Fitting a minibinder to a tail assembly chaperone

How does a small protein grip a surface that mixes greasy groups with charged ones? This site on a tail assembly chaperone is mostly helical, with alanines, valine and aromatic rings set among lysines, arginines and glutamate. A partner has to cover nonpolar surface while leaving polar groups with water or something else to bond to.

The target sequence is: MAKQKLSIDTGVQEFEINGSGVLRFNPSDPNVYNRFTEMLEKVQAVENELVEKAGQLPKEDNGVAALALLADADRKTKAALQEAFGKENDFDQLLDGVNLMAVAGNGERVVTNLLDALRPIVQEGASRFYEEKANAAVAKAQANREARRAAGHK

The starting minibinder is: SNPPPQKFLKKFVEYVRENGMSEQEVRYTFEDFLDVAKEFPPDDYREAKEILEELFEELLEEVRNS

Structure prediction before any mutation:
């Protein structure tokens, strides 16, 4: 028995990253906004853990343990991003294997630059969803109020 | 800023204040906004409901005192 295909428009949009990677999500999906805010907390926790563990390394360390800490933090950060934006988005591939905890040319961590670029898109999408619902609520309230007034109620 | 339903919550207050509502009209308006809020994700609905209830009581007090 052949499987049936269902095509559901989920409002997914495409965002080209660095000229080659494509991030796919629906910015107006409020679940994305909520997962994004949870992801920010997880990324902060990963950064805090990285700093704490790096400060505990013996000073005669040859850098291997530090590189392992950075690799672990990168993995956790990319997983948190994937949780927010959906499983089809592989952030290691999207950023061409760059370590998100590495420092970029502007002195910020790569992840900071990424989140600064994504935050306004996610915030605007969520804002549009709730604005649409606000307009729907006013329209509902106006129609019900008019119906009550037409029926002689207050 | 913090809660994503902020525009929704602000619109409730604006709409009530702009229309010179009686106490009963404020109650009906609150119920209609709450019905739409049920379409939010569950955590957003819970947060929005708590704030709407607070705003509703504040608006009722305004009407009673005007």
């Amino acid at each position: 028995m052949a499987k049936q295909k269902l095509s559901i428009d989920t409002g997914v949009q495409e965002f080209e990253i660095n000229g080659s990677g494509v991030l796919r999500f629906n910015p107006s999906d409020p679940n994305v906004y909520n997962r994004f805010t949870e992801m920010l907390e997880k990324v902060q926790a990963v950064e805090n853990e990285l700093v704490e563990k790096a400060g505990q390394l013996p000073k005669e360390d040859n850098g291997v343990a530090a590189l392992a800490l950075l690799a672990d933090a990168d993995r956790k950060t990319k997983a948190a991003l994937q949780e927010a934006f959906g499983k089809e988005n592989d952030f290691d591939q999207l950023l061409d294997g760059v370590n998100l905890m590495a420092v970029a040319g502007n002195g910020e961590r790569v992840v900071t630059n990424l989140l600064d670029a994504l935050r306004p898109i996610v915030q605007e999408g969520a804002s549009r969803f709730y604005e649409e619902k606000a307009n729907a609520a006013v329209a509902k309230a106006q129609a019900n109020r008019e119906a009550r007034r037409a029926a002689g109620h207050k | 800023s913090n809660p994503p339903p902020q525009k929704f919550l602000k619109k409730f207050v604006e709409y009530v204040r702009e229309n010179g509502m009686s106490e009963q009209e404020v109650r009906y308006t609150f119920e209609d906004f709450l019905d739409v809020a049920k379409e939010f994700p569950p955590d957003d609905y819970r947060e929005a409901k708590e704030i709407l209830e607070e705003l509703f009581e504040e608006l009722l007090e305004e009407v009673r005192n005007s």

Each mutant carries one replacement in the binder and is compared with the incumbent, the best design so far. The binder has 66 residues, so three-digit positions always belong to the target. All structures and outcomes here are computed predictions, untested by experiment.

If isoleucine is put in place of Lys7, in the binder's first helix, the target is predicted to find it a tighter partner. Lysine makes a hydrogen bond to the target's Ser127 and a salt bridge to Glu131, whereas isoleucine rests against both. A compact nonpolar contact may be worth more here than polar bonds that compete with water. This mutant becomes the incumbent.

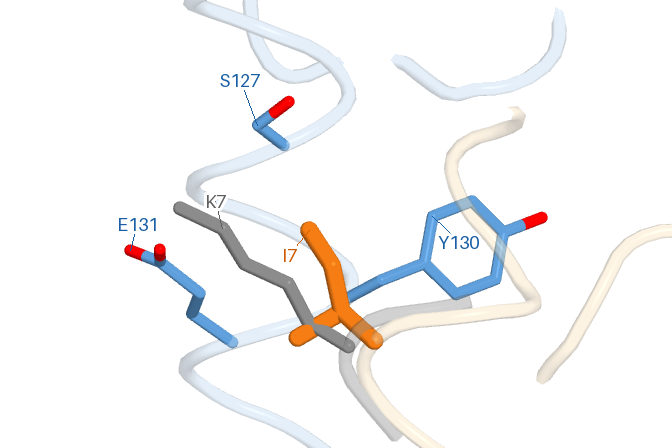
Isoleucine (orange) in place of Lys7 (gray), with target residues Ser127, Tyr130 and Glu131 in blue. Only one of the repeated predictions is pictured each time, with dashes for its possible hydrogen bonds; the text follows the consensus of the predictions, so the two can differ.

With tyrosine in place of the new Ile7, predicted target engagement is reduced. The ring touches Glu131 and Ala134 but leaves Ser127, and the binder's Lys11 loses contact with Val138. Tyrosine is probably too bulky to sit as isoleucine does, and Ile7 stays.

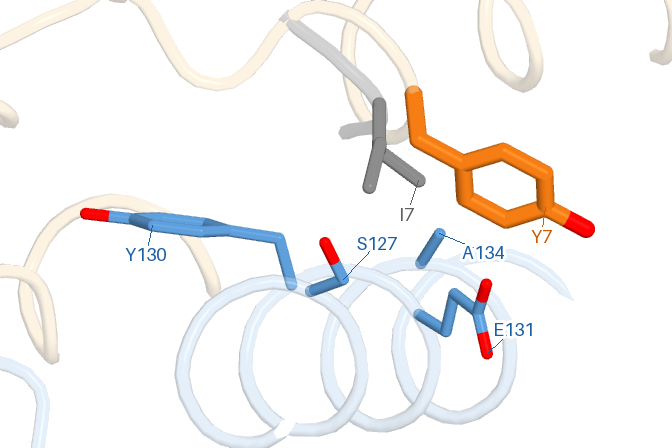
Tyrosine in place of Ile7, with the target's Ser127, Tyr130, Glu131 and Ala134.

For leucine in place of Phe33, in the second helix, modelled affinity is severely compromised. Phenylalanine lies against Ala137 and Val138, while leucine makes no lasting contact with the target. The binder's Lys11 and Glu39 also lose their packing against Val138 and Lys133, respectively. Alanine projects so little from a helix that reaching it may require the longer aromatic side chain.

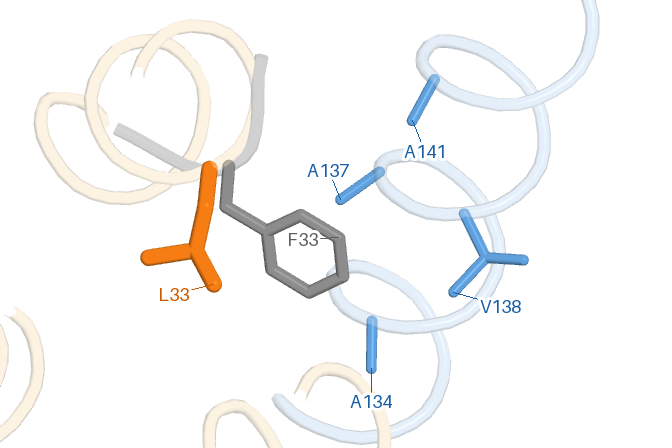
Leucine in place of Phe33, with the target's Ala134, Ala137, Val138 and Ala141.

The mutant with glutamate in place of Tyr28, also in the second helix, is predicted to bind about as well as the incumbent. Both side chains lean on Arg148, and glutamate adds a salt bridge, whose value may be cancelled by the cost of shedding water. Ties leave the incumbent unchanged.

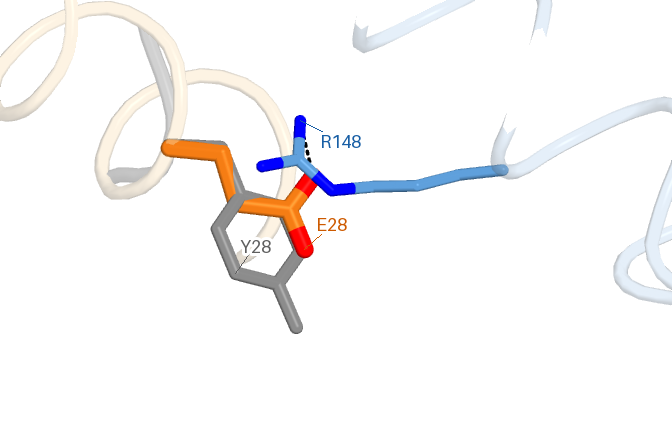
Glutamate in place of Tyr28, with the target's Arg148.

It would seem that valine in place of Lys11 leaves predicted affinity where it was. From the first helix, lysine stretches across Ala134 and Val138, while the shorter valine reaches only Ala134. That touch on Val138 appears dispensable.

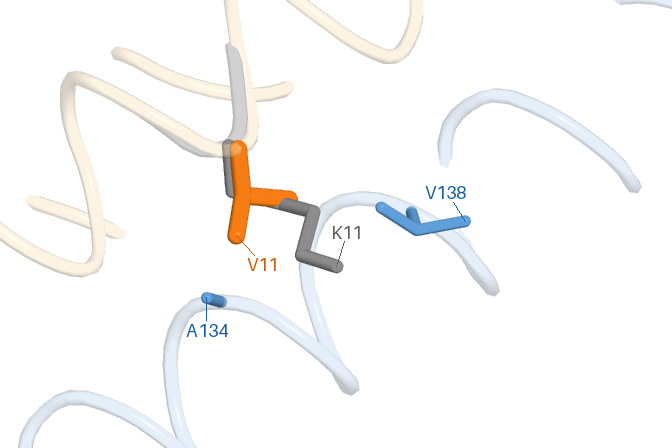
Valine in place of Lys11, with the target's Ala134 and Val138.

Put tyrosine in place of Glu25, in the second helix, and the target is expected to hold the binder much as before. The ring keeps contact with Arg145 but gives up the salt bridges to Arg145 and Arg149. Elsewhere in the binder, Asn19 loses a hydrogen bond to Arg145 and Val36 gains contact with Ala136. Either the changes balance or those bridges contribute little.

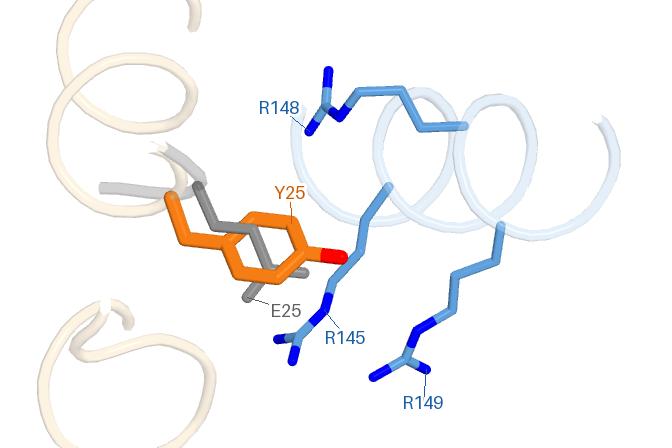
Tyrosine in place of Glu25, with the target's Arg145, Arg148 and Arg149.

Asparagine in place of Asp44, in the third helix, improves computed engagement. Aspartate hydrogen-bonds to the target's Asn34 and Tyr130, and asparagine keeps only the bond to Asn34, so the contacts alone do not explain the gain. Perhaps a neutral amide is easier to bury than a charged carboxylate. Asn44 joins Ile7 in the incumbent.

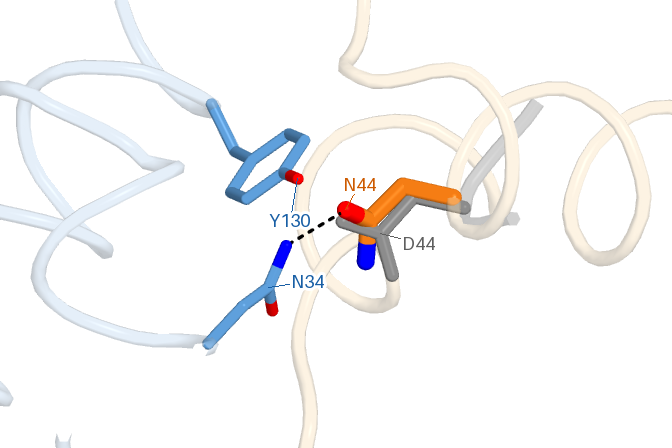
Asparagine in place of Asp44, with the target's Asn34 and Tyr130.

For glutamate in place of Asn19, in the first helix, predicted affinity is essentially unaltered. Hydrogen bonds to Arg145, including one involving backbone, give way to a salt bridge, and the binder's Tyr15 loses its bond to the backbone of Gln142. One polar arrangement seems as good as the other.

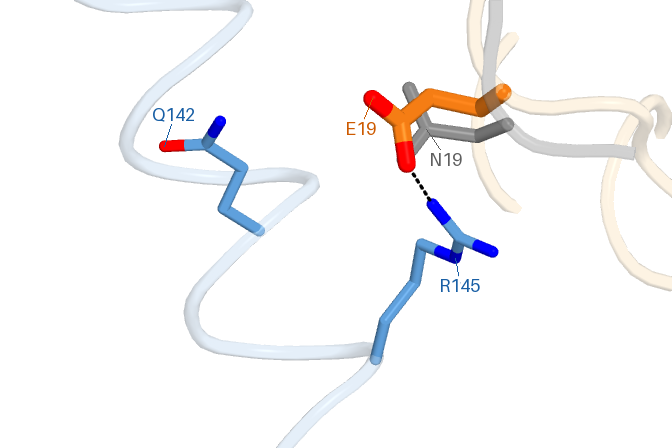
Glutamate in place of Asn19, with the target's Gln142 and Arg145.

The mutant with threonine in place of Glu25 is modelled as roughly the incumbent's equal. Threonine gives up the bridges to Arg145 and Arg149 without finding a stable contact of its own, and the binder's Met21 slips off Arg145. Together with the tyrosine result, this suggests that position 25 adds little.

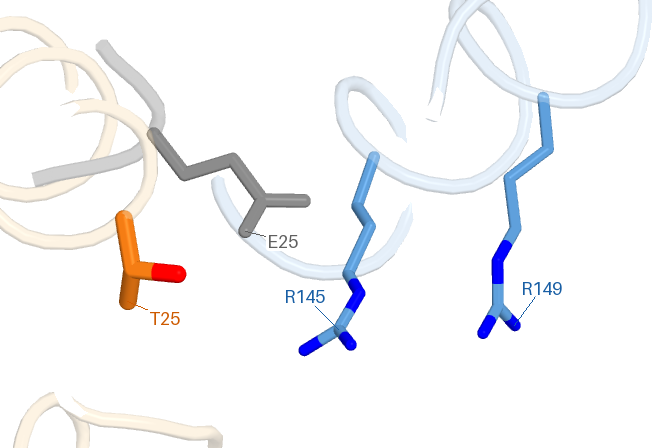
Threonine in place of Glu25, with the target's Arg145 and Arg149.

Tyrosine in place of Met21, in the loop after the first helix, appears to leave computed affinity unmoved. Methionine rests on Arg145, whereas tyrosine does not settle against the target. The methionine contact is probably peripheral.

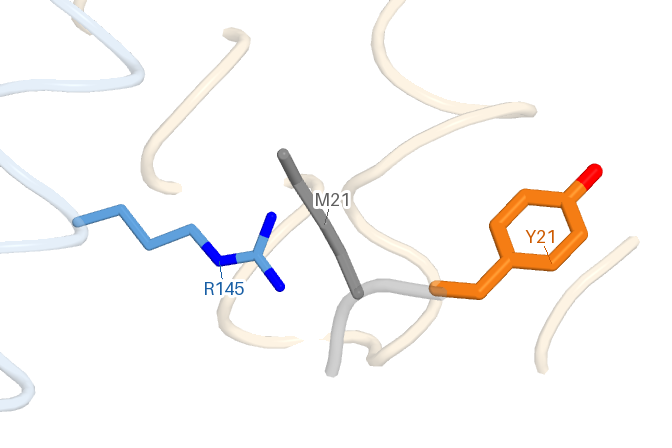
Tyrosine in place of Met21, with the target's Arg145.

If glutamate goes in place of Tyr15, in the first helix, the predicted grip is about the same. Tyrosine covers Val138, Ala141 and Gln142 and hydrogen-bonds to the glutamine. Glutamate still touches Gln142 and takes over the bridge to Arg145 from the binder's Glu25, while the binder's Asn19 trades its backbone bond to that arginine for packing. The new pairing may offset the lost coverage.

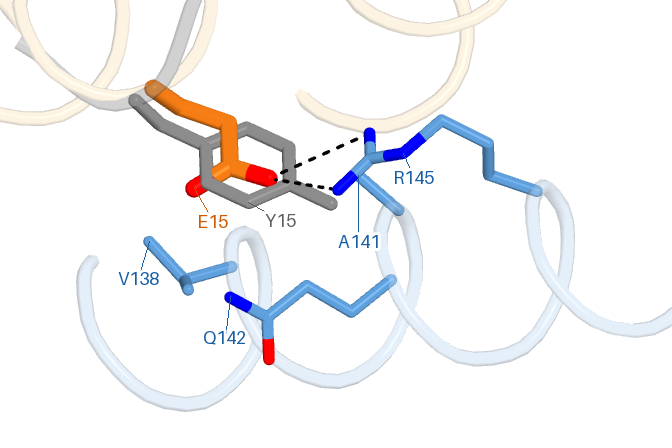
Glutamate in place of Tyr15, with the target's Val138, Ala141, Gln142 and Arg145.

With serine in place of Asn2, in the binder's opening loop, modelled engagement is comparable to the incumbent's. Asparagine only grazes the target's Tyr33, and serine brushes that residue and neighbouring Asn34. Such faint contacts presumably offer little to gain or lose.

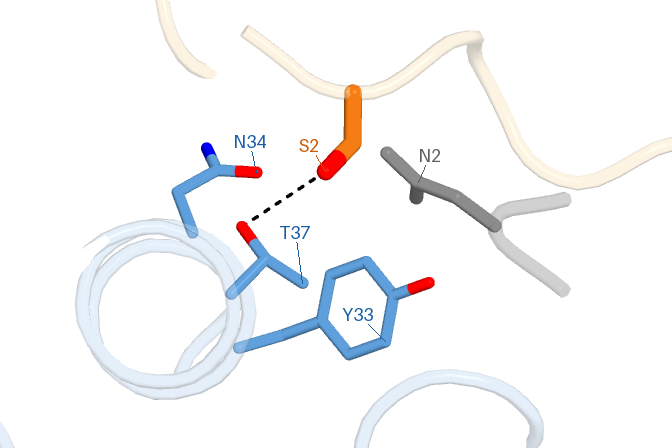
Serine in place of Asn2, with the old binder laid onto the new pose beside the target's Tyr33, Asn34 and Thr37.

For methionine in place of Pro5, early in the first helix, predicted affinity is improved. Both residues sit against Tyr130, but the binder's Pro4 now also reaches Ala126. Flexible methionine may mould itself to the aromatic ring, or removing a rigid proline may let this segment settle closer. Met5 is carried forward with Ile7 and Asn44.

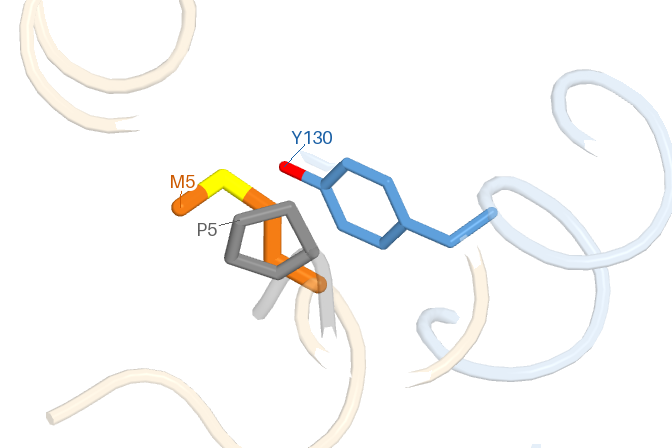
Methionine in place of Pro5, with the target's Tyr130.

The mutant with tryptophan in place of Glu39, in the second helix, is computed to behave much like the incumbent. It loses the salt bridge to Lys133 but still lies against that residue. A broad ring along lysine's hydrocarbon stem may be a fair exchange for the charge pair.

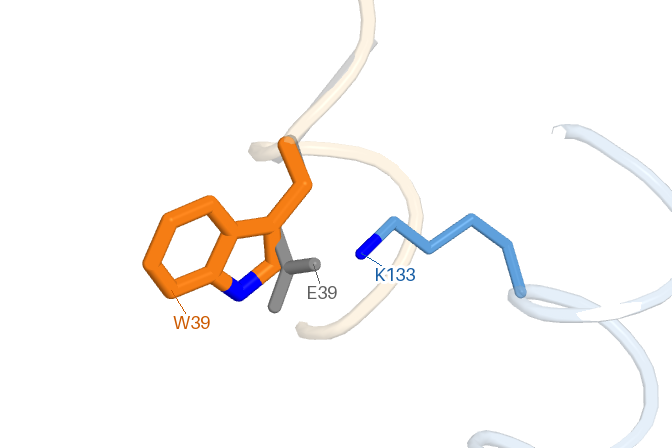
Tryptophan in place of Glu39, with the target's Lys133.

Histidine in place of Pro41, in the loop before the third helix, leaves predicted affinity lower. Proline nestles against the target's Pro30, while histidine merely skims the target's Asn31 and Asn34. Losing that nonpolar fit is the likely cost, despite added packing between the binder's Glu25 and Arg145. Pro41 stays.

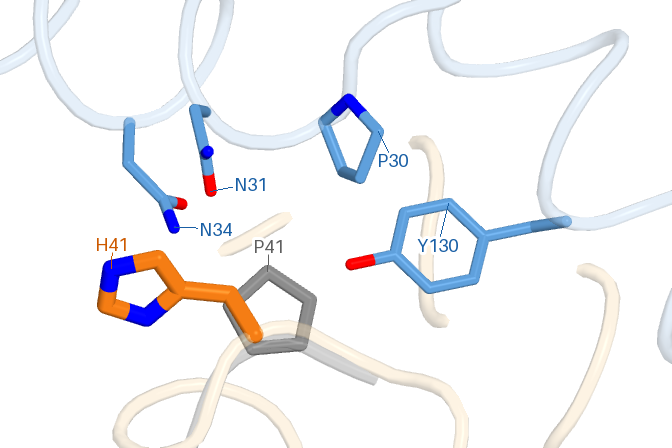
Histidine in place of Pro41, with the target's Pro30, Asn31, Asn34 and Tyr130.

Build valine into the second helix in place of Asp35, and the target is expected to find a largely unchanged partner. Valine preserves the packing against Lys140 without aspartate's salt bridge, suggesting that the charge is optional.

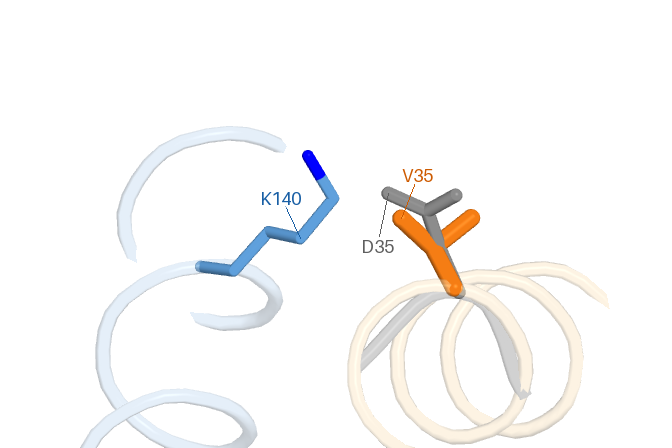
Valine in place of Asp35, with the target's Lys140.

Glutamine in place of Asp32, a helical turn earlier, has little effect on predicted engagement. Both residues contact Lys140 and Ala141 and hydrogen-bond to Asn144. The binder's Phe8 loses Ala137 and its Asp35 lets go of Lys140, while its Glu25 gains packing against Arg145. The local role apparently suits either an acid or an amide.

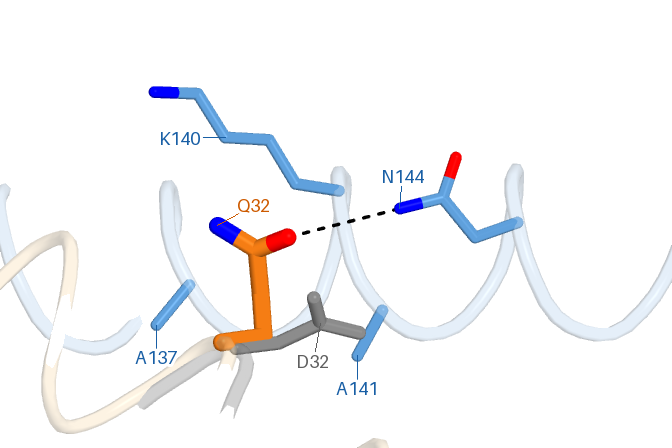
Glutamine in place of Asp32, with the target's Ala137, Lys140, Ala141 and Asn144.

For methionine in place of Val36, on the same helix, modelled affinity is about level. Methionine keeps valine's contacts with Lys133 and Ala137 and adds Ala136, but the binder's Asp32 and Asp35 no longer pack against Lys140. The extra reach may come at its neighbours' expense.

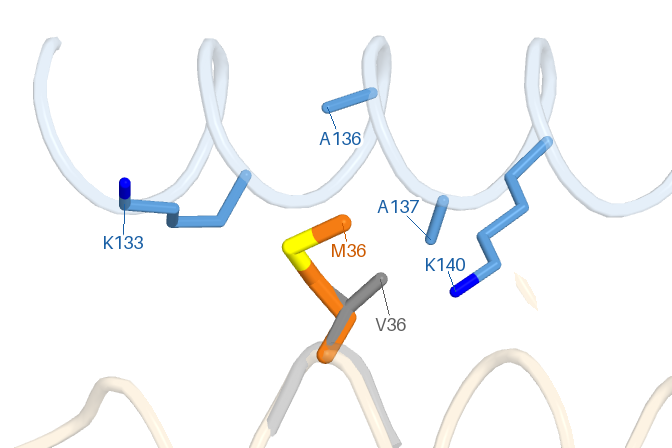
Methionine in place of Val36, with the target's Lys133, Ala136, Ala137 and Lys140.

The mutant with leucine in place of Phe40, in the loop after the second helix, is predicted to bind much as the incumbent does. Leucine retains the contacts with Phe129 and Tyr130, although both it and the binder's Glu39 stop packing against Lys133. Unlike at position 33, the smaller side chain still reaches the target, which may be why it is tolerated.

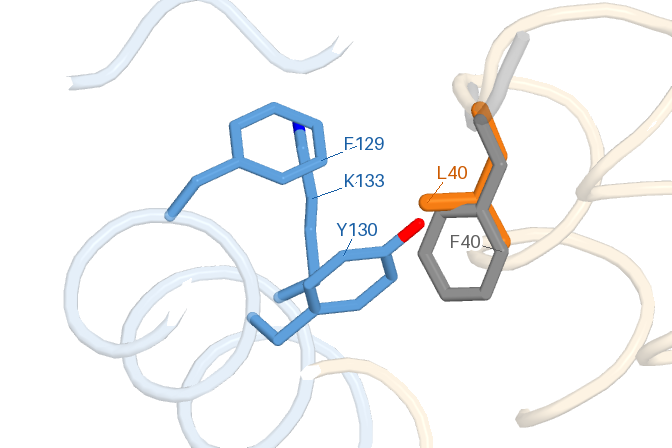
Leucine in place of Phe40, with the target's Phe129, Tyr130 and Lys133.

The best design overall combines Met5, Ile7 and Asn44, and its predicted binding ranks far above that of the start, with a confidently modelled interface. Its sequence is: SNPPMQIFLKKFVEYVRENGMSEQEVRYTFEDFLDVAKEFPPDNYREAKEILEELFEELLEEVRNS

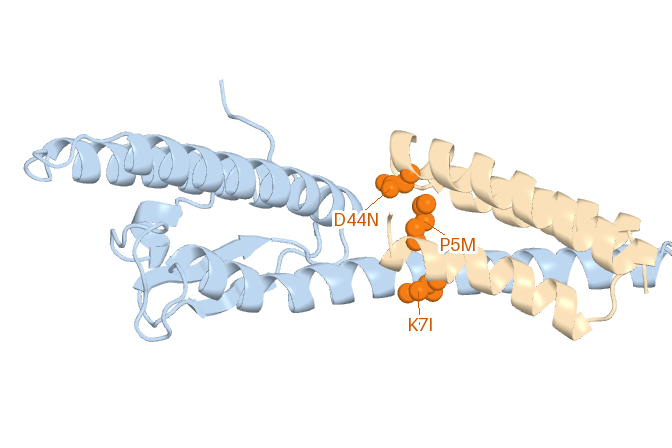
The whole final complex, with the target pale blue, the binder pale orange and side chains that differ from the start as orange spheres.

The predictions favor a binder that fits nonpolar side chains closely against the target from Ala126 to Val138. On the binder, that means methionine at 5, compact isoleucine at 7 and phenylalanine at 33. Its Pro4 and Phe8 share this surface, though neither was varied, and positions 36 and 40 each accept another hydrophobic residue. Nearby, proline is preferred at 41, against the target's Pro30, and neutral asparagine at 44, bonded to the target's Asn34.

Binder positions facing the target's lysines and arginines are more permissive, and adding or removing salt bridges there hardly moves predicted affinity. The things to avoid are lysine or bulky tyrosine at 7, histidine at 41, a negative charge at 44 and, above all, a side chain at 33 too short to reach Ala137 and Val138.